Mutating a nanobody against thioredoxin

The target is thioredoxin from Roseiconus lacunae: MKEIGESDFQSVVLDSEGVVLVDFWATWCGPCQRQGPVIDELSTEMGKQFVFAKVDIDQHPNLAYEYGIEALPTLMVFKGGKAVEQLVGMHDADQLRKSLESAAAE

The starting nanobody, numbered sequentially along its chain, is: QVKLEESGGGSVQTGGSLRLTCAASGRTDGLGVMGWFRQAPGKEREFVSGIDWDGDPTGYADSVKGRFTISRDNAKNTVDLQMNSLKPEDTAIYYCAAIIIRYGENAIRFTYYWGQGTQVTVSS

In silico complex, binder last:
């Protein structure tokens, strides 16, 4: 899963024509530490179809502010550079797979 | 639910000092990171300094390092910004910011709160 921030968020997420999952997280967030491995495994399974990225909100507070991040983890699904779904809290692989496939079918 | 009130702003000559205080009141349970932002006329609001709940500064903007010191009193729910060696470029409205954190098994939730701002004017 690719670590991104303010300098590459545009090119990785907003300029993408495909589906991107962005994990907003922090090192002090216990639920985030459990969420990360789930997404890493999913990215191995589906990394040819979808882009998987994470943003550390402590290192990139302006991104968290811009996207109204008020809980961690927050998983955002982008398609064609537009946010199409926001998933607050931990989600299992089946839930994430459904969200990603739904975004792709639009 | 949390109210932030800034005080200590005013006018001072170049080289002078001011001490800003931000007092948090209302529902302060879970009050975590606090800090200061500033906005000069015609510019975007910028980060100045932050401090975590343990009293450790989270950082300083490069333009204020060595001149500004942030500190925190958790018993009073206040955060101070000591501003020394002030320059005309420090002229701005200074805003206090705070995060209330709520812990859960599935998610950690937080809310940002902002003060109304206090004017700092540094004359040459």
């Amino acid at each position: 899963m690719k670590e991104i921030g303010e300098s590459d968020f545009q090119s990785v997420v907003l300029d993408s024509e495909g589906v991107v999952l962005v994990d907003f997280w922090a090192t002090w967030c216990g639920p985030c530490q459990r969420q990360g491995p789930v997404i890493d495994e999913l990215s191995t399974e589906m990394g040819k179809q979808f882009v998987f990225a994470k943003v550390d909100i402590d290192q990139h507070p302006n991104l968290a502010y811009e996207y109204g991040i008020e809980a961690l983890p927050t998983l955002m699904v982008f398609k064609g550079g537009k946010a199409v779904e926001q998933l607050v809290g931990m989600h299992d692989a089946d839930q994430l797979r459904k969200s990603l496939e739904s975004a792709a079918a639009e | 639910q949390v109210k932030l009130e800034e005080s200590g702003g005013g006018s001072v000559q170049t080289g002078g000092s001011l001490r800003l205080t931000c007092a948090a009141s209302g529902r302060t349970d879970g009050l975590g990171v606090m800090g200061w932002f500033r906005q000069a006329p015609g510019k975007e609001r910028e980060f100045v300094s932050g401090i975590d709940w343990d009293g450790d500064p989270t950082g300083y903007a490069d333009s204020v390092k060595g001149r500004f010191t942030i500190s925190r009193d958790n018993a009073k729910n206040t955060v101070d910004l000591q501003m020394n060696s002030l320059k005309p470029e420090d002229t701005a409205i200074y805003y206090c910011a705070a995060i209330i954190i709520r812990y859960g098994e599935n998610a950690i939730r937080f809310t940002y709160y902002w003060g109304q701002g206090t004017q700092v004017t540094v004359s040459s």

All structures and changes in binding described here come from computation, not from measurement.

The first design carries the mutation N106→W, in CDR3 of the nanobody. Predicted binding is reduced. The original asparagine lies against target residues G89 and M90, with a hydrogen bond between its backbone and that of M90 and a further one to the M90 backbone. With tryptophan, the model cannot place the nanobody reliably on the target. One plausible reading is that the large, rigid indole does not fit where the two chains run so close together. The starting sequence remains the working design.

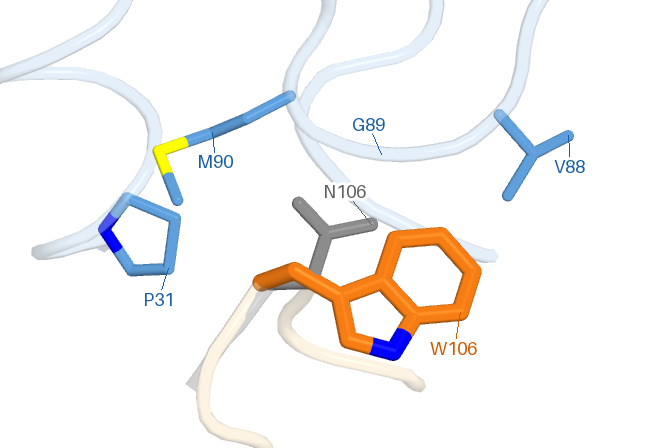
N106→W beside target residues P31, V88, G89 and M90, with the old side chain in gray, the new one in orange and the target's residues in blue. The close-ups each come from a single predicted structure, whose polar contacts are dashed; some don't hold up in repeat predictions, and the text doesn't count them.

The mutation F110→V, also in CDR3, is predicted to be deleterious. The phenylalanine sits among target loop residues I57, I69, E70, A71 and L72, and its backbone hydrogen-bonds to that of E70. The valine variant yields no dependable model of the complex. Valine is hydrophobic too, but it is short and probably cannot fill the space that the ring occupies. F110 is retained.

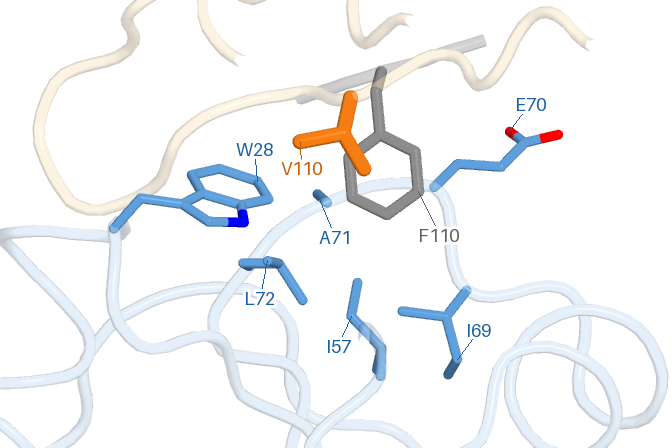
F110→V with target residues W28, I57 and I69 through L72.

Next, D29→F in CDR1 is combined with I100→P in CDR3, and computed binding goes down. Neither original residue has a consistent contact with the target, yet the position of the mutated nanobody becomes uncertain, so the contacts do not explain the result. Proline might distort CDR3, or the exposed phenylalanine might alter CDR1, but the two effects cannot be separated. Both mutations are dropped.

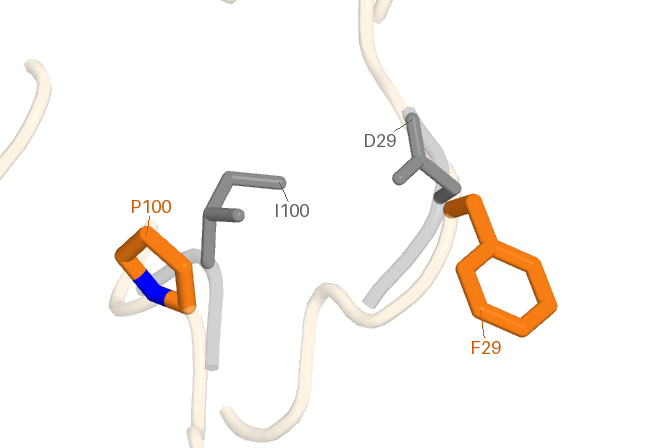
D29→F and I100→P, with the variant laid onto the earlier design's pose and no target residue near enough to draw.

With the CDR3 mutations R109→N and Y112→F together, predicted binding is essentially unchanged. The arginine rests against target A71, whereas the asparagine only grazes E70 and A71. At nanobody position 112, tyrosine brushes target I69, and phenylalanine brushes I69 and E70. Elsewhere, framework residue F37 gains contact with target Y65, and framework F47 gains a backbone hydrogen bond to target N62, while the nanobody's N106 loses its packing against G89 and M90 and one hydrogen bond. These gains and losses may offset each other. The working design stays as it is.

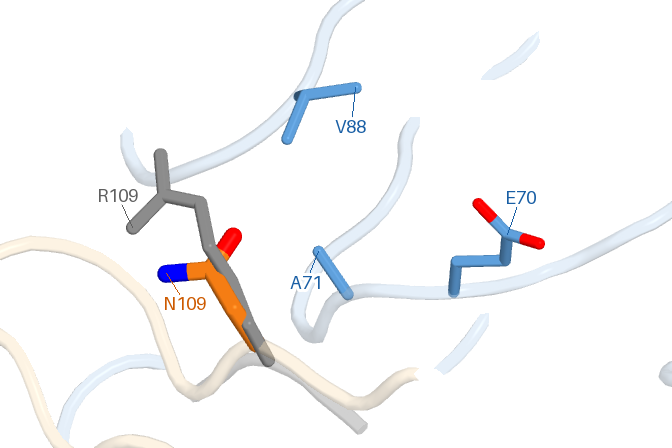
R109→N near target residues E70, A71 and V88.

The CDR3 mutation I108→L is predicted to be neutral. Isoleucine lies against target W28, C29 and P31, part of thioredoxin's conserved active-site motif, and makes a backbone-to-backbone hydrogen bond with target L72. Leucine keeps that bond and the contacts with W28 and C29, but loses P31. The nanobody's F37 and F47 again pick up target Y65 and N62. The two side chains are equal in size and similarly hydrophobic, which probably explains why either serves. I108 is kept.

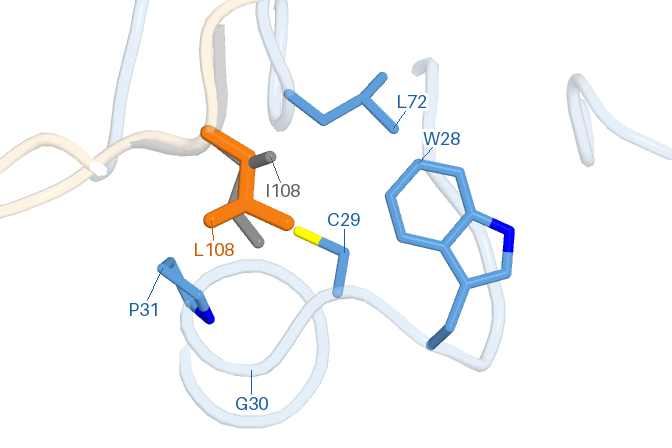
I108→L with target residues W28, C29, G30, P31 and L72.

Pairing V33→P in CDR1 with R109→W in CDR3 improves predicted binding. The valine has no lasting contact with the target, but the proline lies against target W28. Tryptophan keeps the arginine's contact with target A71 and extends to V88, on a target strand. Both are reasonable matches, since a proline ring stacks well on an aromatic face and an indole can cover small nonpolar side chains.

The surrounding interface also shifts. The nanobody's F47 meets target Q59, its I99 meets W28, and its I108 now packs against L72. Meanwhile, its E105 loses a backbone hydrogen bond to target R34, and its N106 loses contact with G89 and one hydrogen bond to M90. Added nonpolar contact may account for the gain, though neither mutation can be credited alone. This double mutant becomes the working design.

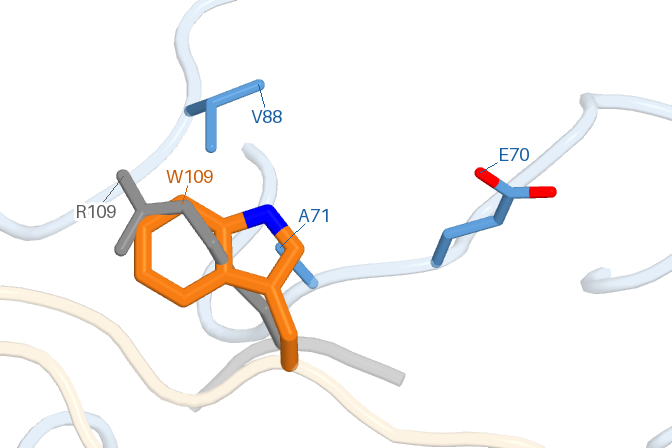
R109→W alongside target residues E70, A71 and V88.

Introducing W109→K and Y112→F into this working design leaves computed binding about the same. Lysine gives up the tryptophan's contact with target V88 and only skims E70 and A71. Y112, which now hydrogen-bonds to target D58, loses that bond on becoming phenylalanine, but the ring settles against target I57, P61 and Y65. The nanobody's W114 also gains contact with P61 and a hydrogen bond to Y65, while its I108 loses packing against L72. The new contacts may make up for the lost ones, and tryptophan is evidently not the only workable residue at position 109. Neither mutation is carried forward.

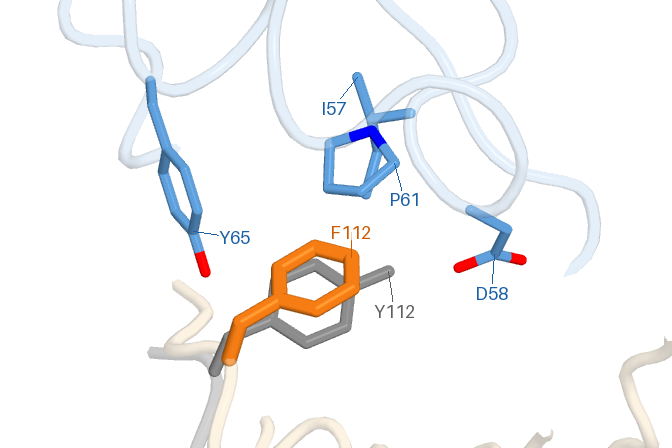
Y112→F with target residues I57, D58, P61 and Y65.

When I101→V and F110→D are made together in CDR3, computed binding goes down sharply. In the working design, I101 touches target W28, and F110 contacts W28 as well as I57 and the stretch from I69 to L72. The variant has no trustworthy bound structure. Aspartate is the likelier cause, because it would put a negative charge in a largely nonpolar site near target E70, but a contribution from the valine cannot be excluded. The pair is rejected.

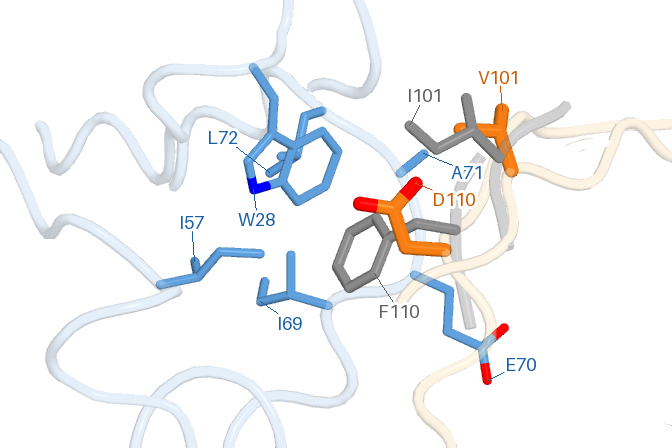
F110→D and I101→V, with the variant laid onto the earlier design's pose, and target residues W28, I57 and I69 through L72.

For I101→P, the predicted effect is neutral. Isoleucine lies firmly against target W28, while proline makes only glancing contact. The nanobody's W114 gains contact with target P61, and its I108 loses packing against L72. A snug fit at position 101 therefore seems dispensable, at least when a compact nonpolar ring takes the isoleucine's place. The working design keeps I101.

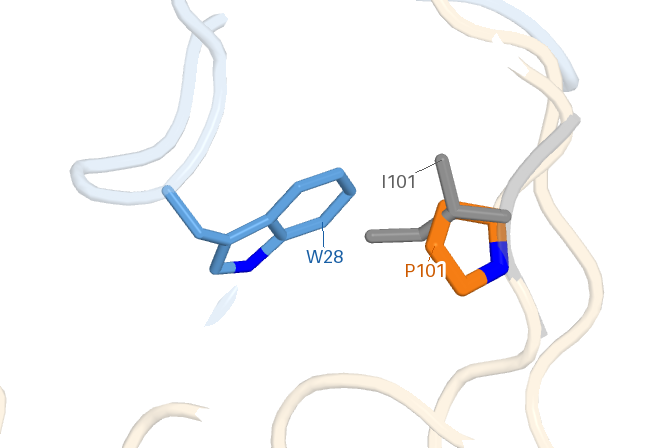
I101→P next to target W28.

The CDR3 combination I99→N and F110→T is predicted to be strongly deleterious. It replaces an isoleucine that touches target W28, and the phenylalanine nestled between W28, I57 and the I69 to L72 loop, with polar residues. No reliable binding mode emerges. Threonine is about the size of valine, which was already unfavorable at position 110, so losing the ring could be enough to explain the result. The effect of the asparagine itself remains unknown, and both mutations are discarded.

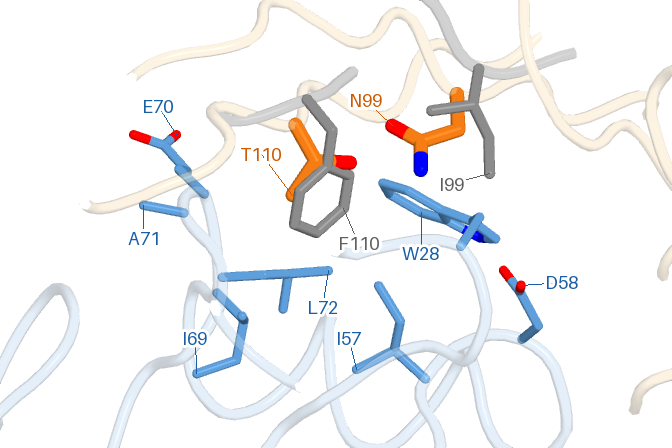
F110→T and I99→N among target residues W28, I57, D58 and I69 through L72.

With Y112→F as the only mutation, predicted binding is reduced. Removing the hydroxyl removes the hydrogen bond to target D58, and this time the phenylalanine finds no stable contact. The nanobody's P33 and I99 both leave target W28. Its F47 trades target Q59 for P61 and a backbone hydrogen bond to N62, and its E105 regains the bond to target R34. The link to D58 may help hold the nanobody in position. The same mutation was tolerated alongside changes at position 109, so its cost appears to depend on context. Y112 stays.

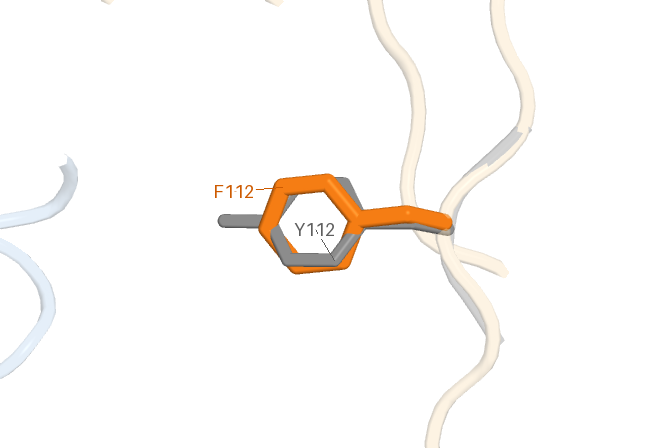
Y112→F, with the old binder laid onto the new pose and no target residue near enough to draw.

The next design has A107→D and W109→I in CDR3, and its computed binding falls steeply. The alanine makes light contact with target P31, L72 and G89, and the tryptophan covers target A71 and V88. After mutation, the model no longer settles on a credible complex. Aspartate may be hard to accommodate in the close, nonpolar surroundings of the alanine, and position 109 has accepted several other residues. Isoleucine is branched near the backbone, however, and could also be at fault. Neither is adopted.

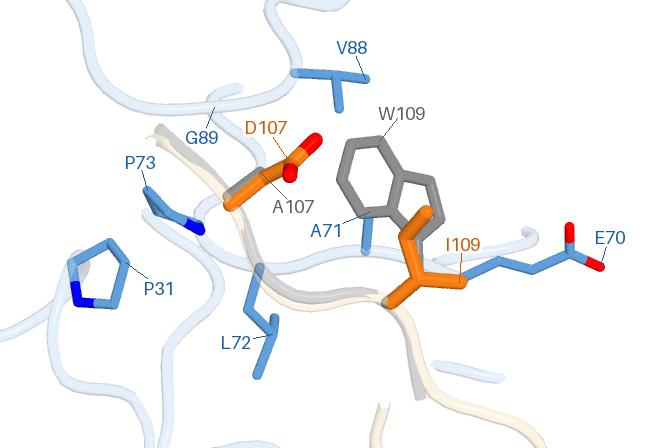
A107→D and W109→I with target residues P31, E70 through P73, V88 and G89.

F110→K greatly reduces predicted binding. In place of the phenylalanine's contacts with target W28, I57 and I69 through L72, there is no well-defined interface. Lysine has a long aliphatic stem, but it lacks a flat face and ends in a charge that is probably costly to bury here, even with target E70 nearby. The working design is unaltered.

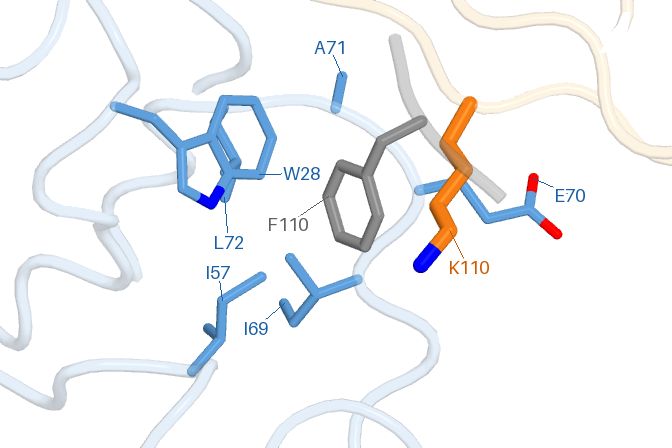
F110→K with target residues W28, I57 and I69 through L72.

With F110→H, computed binding also goes down by a large margin, and the nanobody again cannot be positioned with any certainty. Histidine offers an aromatic ring to the same target residues, but the ring is smaller and its nitrogens need hydrogen-bond partners. Taken with the other mutations at this position, the result suggests that the site needs both bulk and hydrophobicity. Phenylalanine remains.

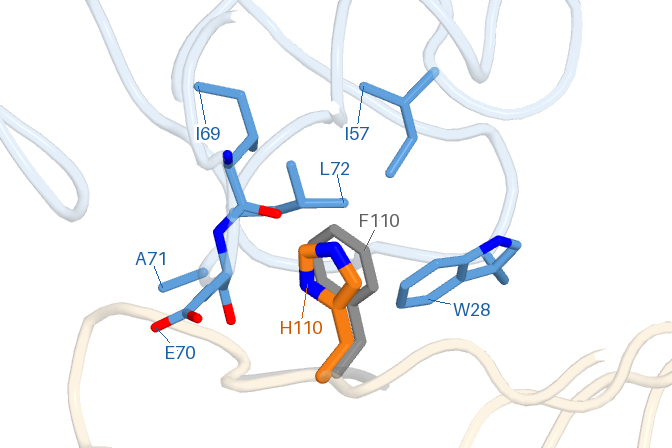
F110→H with target residues W28, I57 and I69 through L72.

The mutation I101→G is predicted to be deleterious. It deletes a side chain that touches target W28, and the modelled complex becomes unreliable. Because proline was tolerated here with little contact, lost packing is unlikely to be the whole explanation. Glycine also makes the backbone more flexible, which may loosen CDR3 in a way that isoleucine and proline do not. The mutation is set aside.

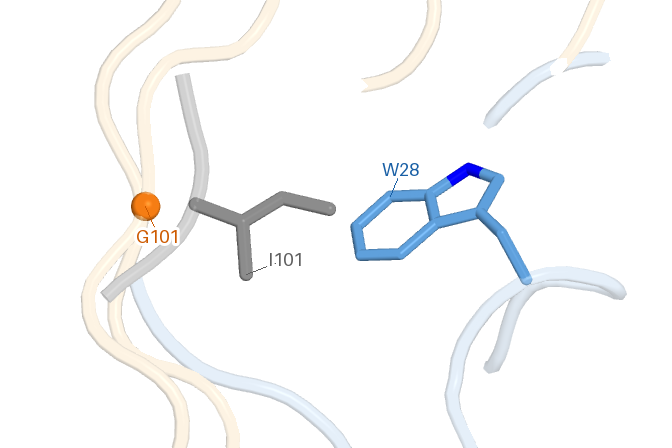
I101→G next to target W28.

After N106→L, predicted binding is about the same. In the working design, the asparagine holds target M90 through a backbone-to-backbone hydrogen bond. Leucine preserves this bond and adds nonpolar contact with M90. The backbone pairing thus seems to matter more than the polarity of the side chain, although the earlier tryptophan result suggests a limit on size. N106 is left in place.

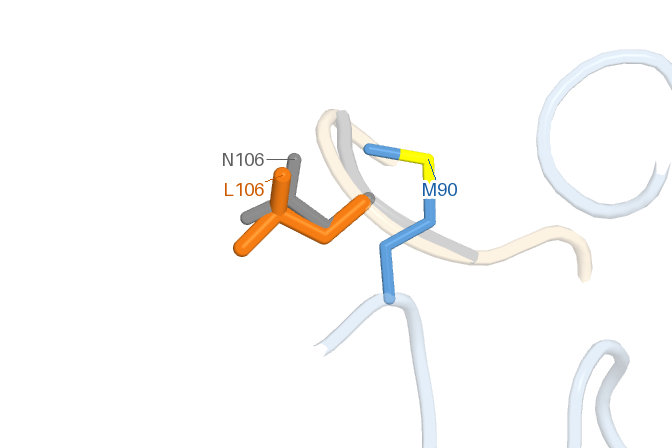
N106→L beside target M90.

With Y112→R, predicted binding is greatly improved. Where tyrosine gives target D58 a hydrogen bond, arginine forms a salt bridge with it, hydrogen-bonds to the backbone of target I57 and lies against P61. The nanobody's N106 gains packing against target M90, while its I108 loses packing against W28 and L72. A long, positively charged side chain suits an acidic partner, and the charge pairing is the likely source of the gain. R112 joins the working design.

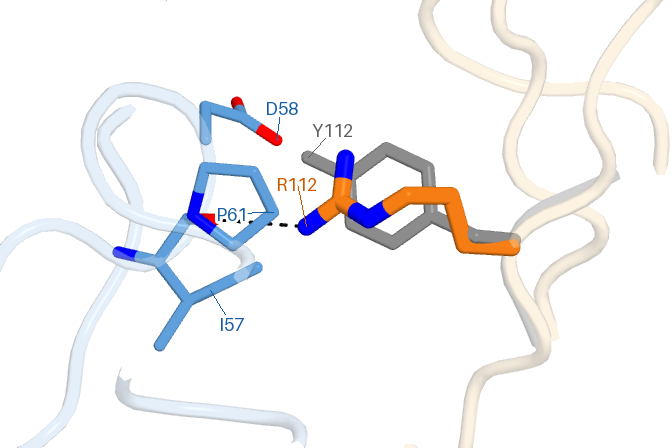
Y112→R with target residues I57, D58 and P61.

On that background, I99→T is predicted to be beneficial. Threonine touches target W28 just as isoleucine does, and it keeps the branched shape in a smaller, more polar form. The nanobody's R112 loses its hydrogen bond to target I57 and its contact with P61, but keeps the salt bridge to D58. Since no contact is gained, the contacts do not account for the improvement. T99 is carried forward.

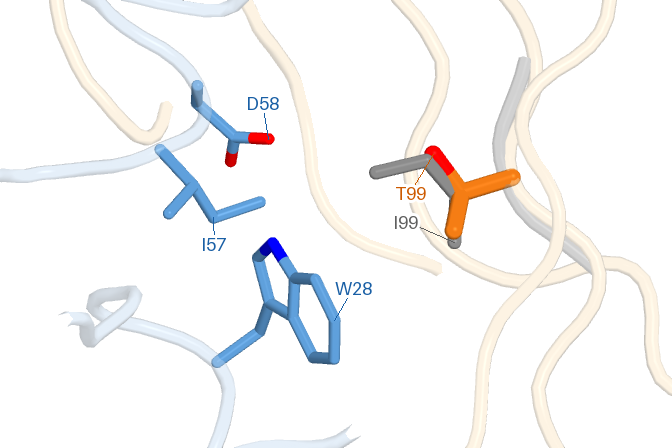
I99→T near target residues W28, I57 and D58.

The best design overall therefore carries V33→P, I99→T, R109→W and Y112→R. Its predicted binding is far better than that of the starting nanobody, and its interface is modelled with confidence.

Its sequence is: QVKLEESGGGSVQTGGSLRLTCAASGRTDGLGPMGWFRQAPGKEREFVSGIDWDGDPTGYADSVKGRFTISRDNAKNTVDLQMNSLKPEDTAIYYCAATIIRYGENAIWFTRYWGQGTQVTVSS

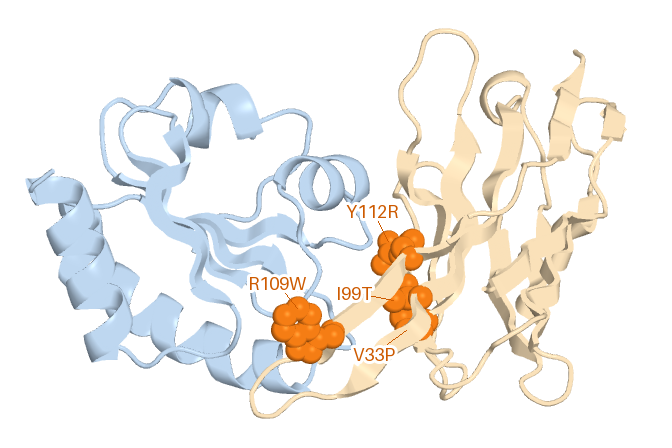
The whole final complex, with the target in pale blue, the nanobody in pale orange and the side chains that differ from the start as orange spheres.

For this target, the predictions favor a CDR3 that pairs its backbone with the target's loops, joining nanobody positions 106, 108 and 110 to target M90, L72 and E70, respectively. Position 110 is the most demanding of those tested and calls for phenylalanine, set among target W28, I57 and I69 through L72. Position 112 does best with arginine, paired with target D58. Position 108 takes isoleucine or leucine against target C29, and position 106 takes a medium-sized residue such as asparagine or leucine.

The predictions also favor surrounding target W28, here with the nanobody's P33, W53, T99 and I101, while framework residues F37 and F47 meet target P61 and Q59. Tryptophan at nanobody position 109 covers target A71 and V88, although its benefit was seen only together with P33. The mutations to avoid are small, polar or charged residues at position 110, tryptophan at 106, glycine at 101, and phenylalanine at 112 on its own. Aspartate at 107 and proline at 100 also warrant caution, though each was tested only as part of a pair.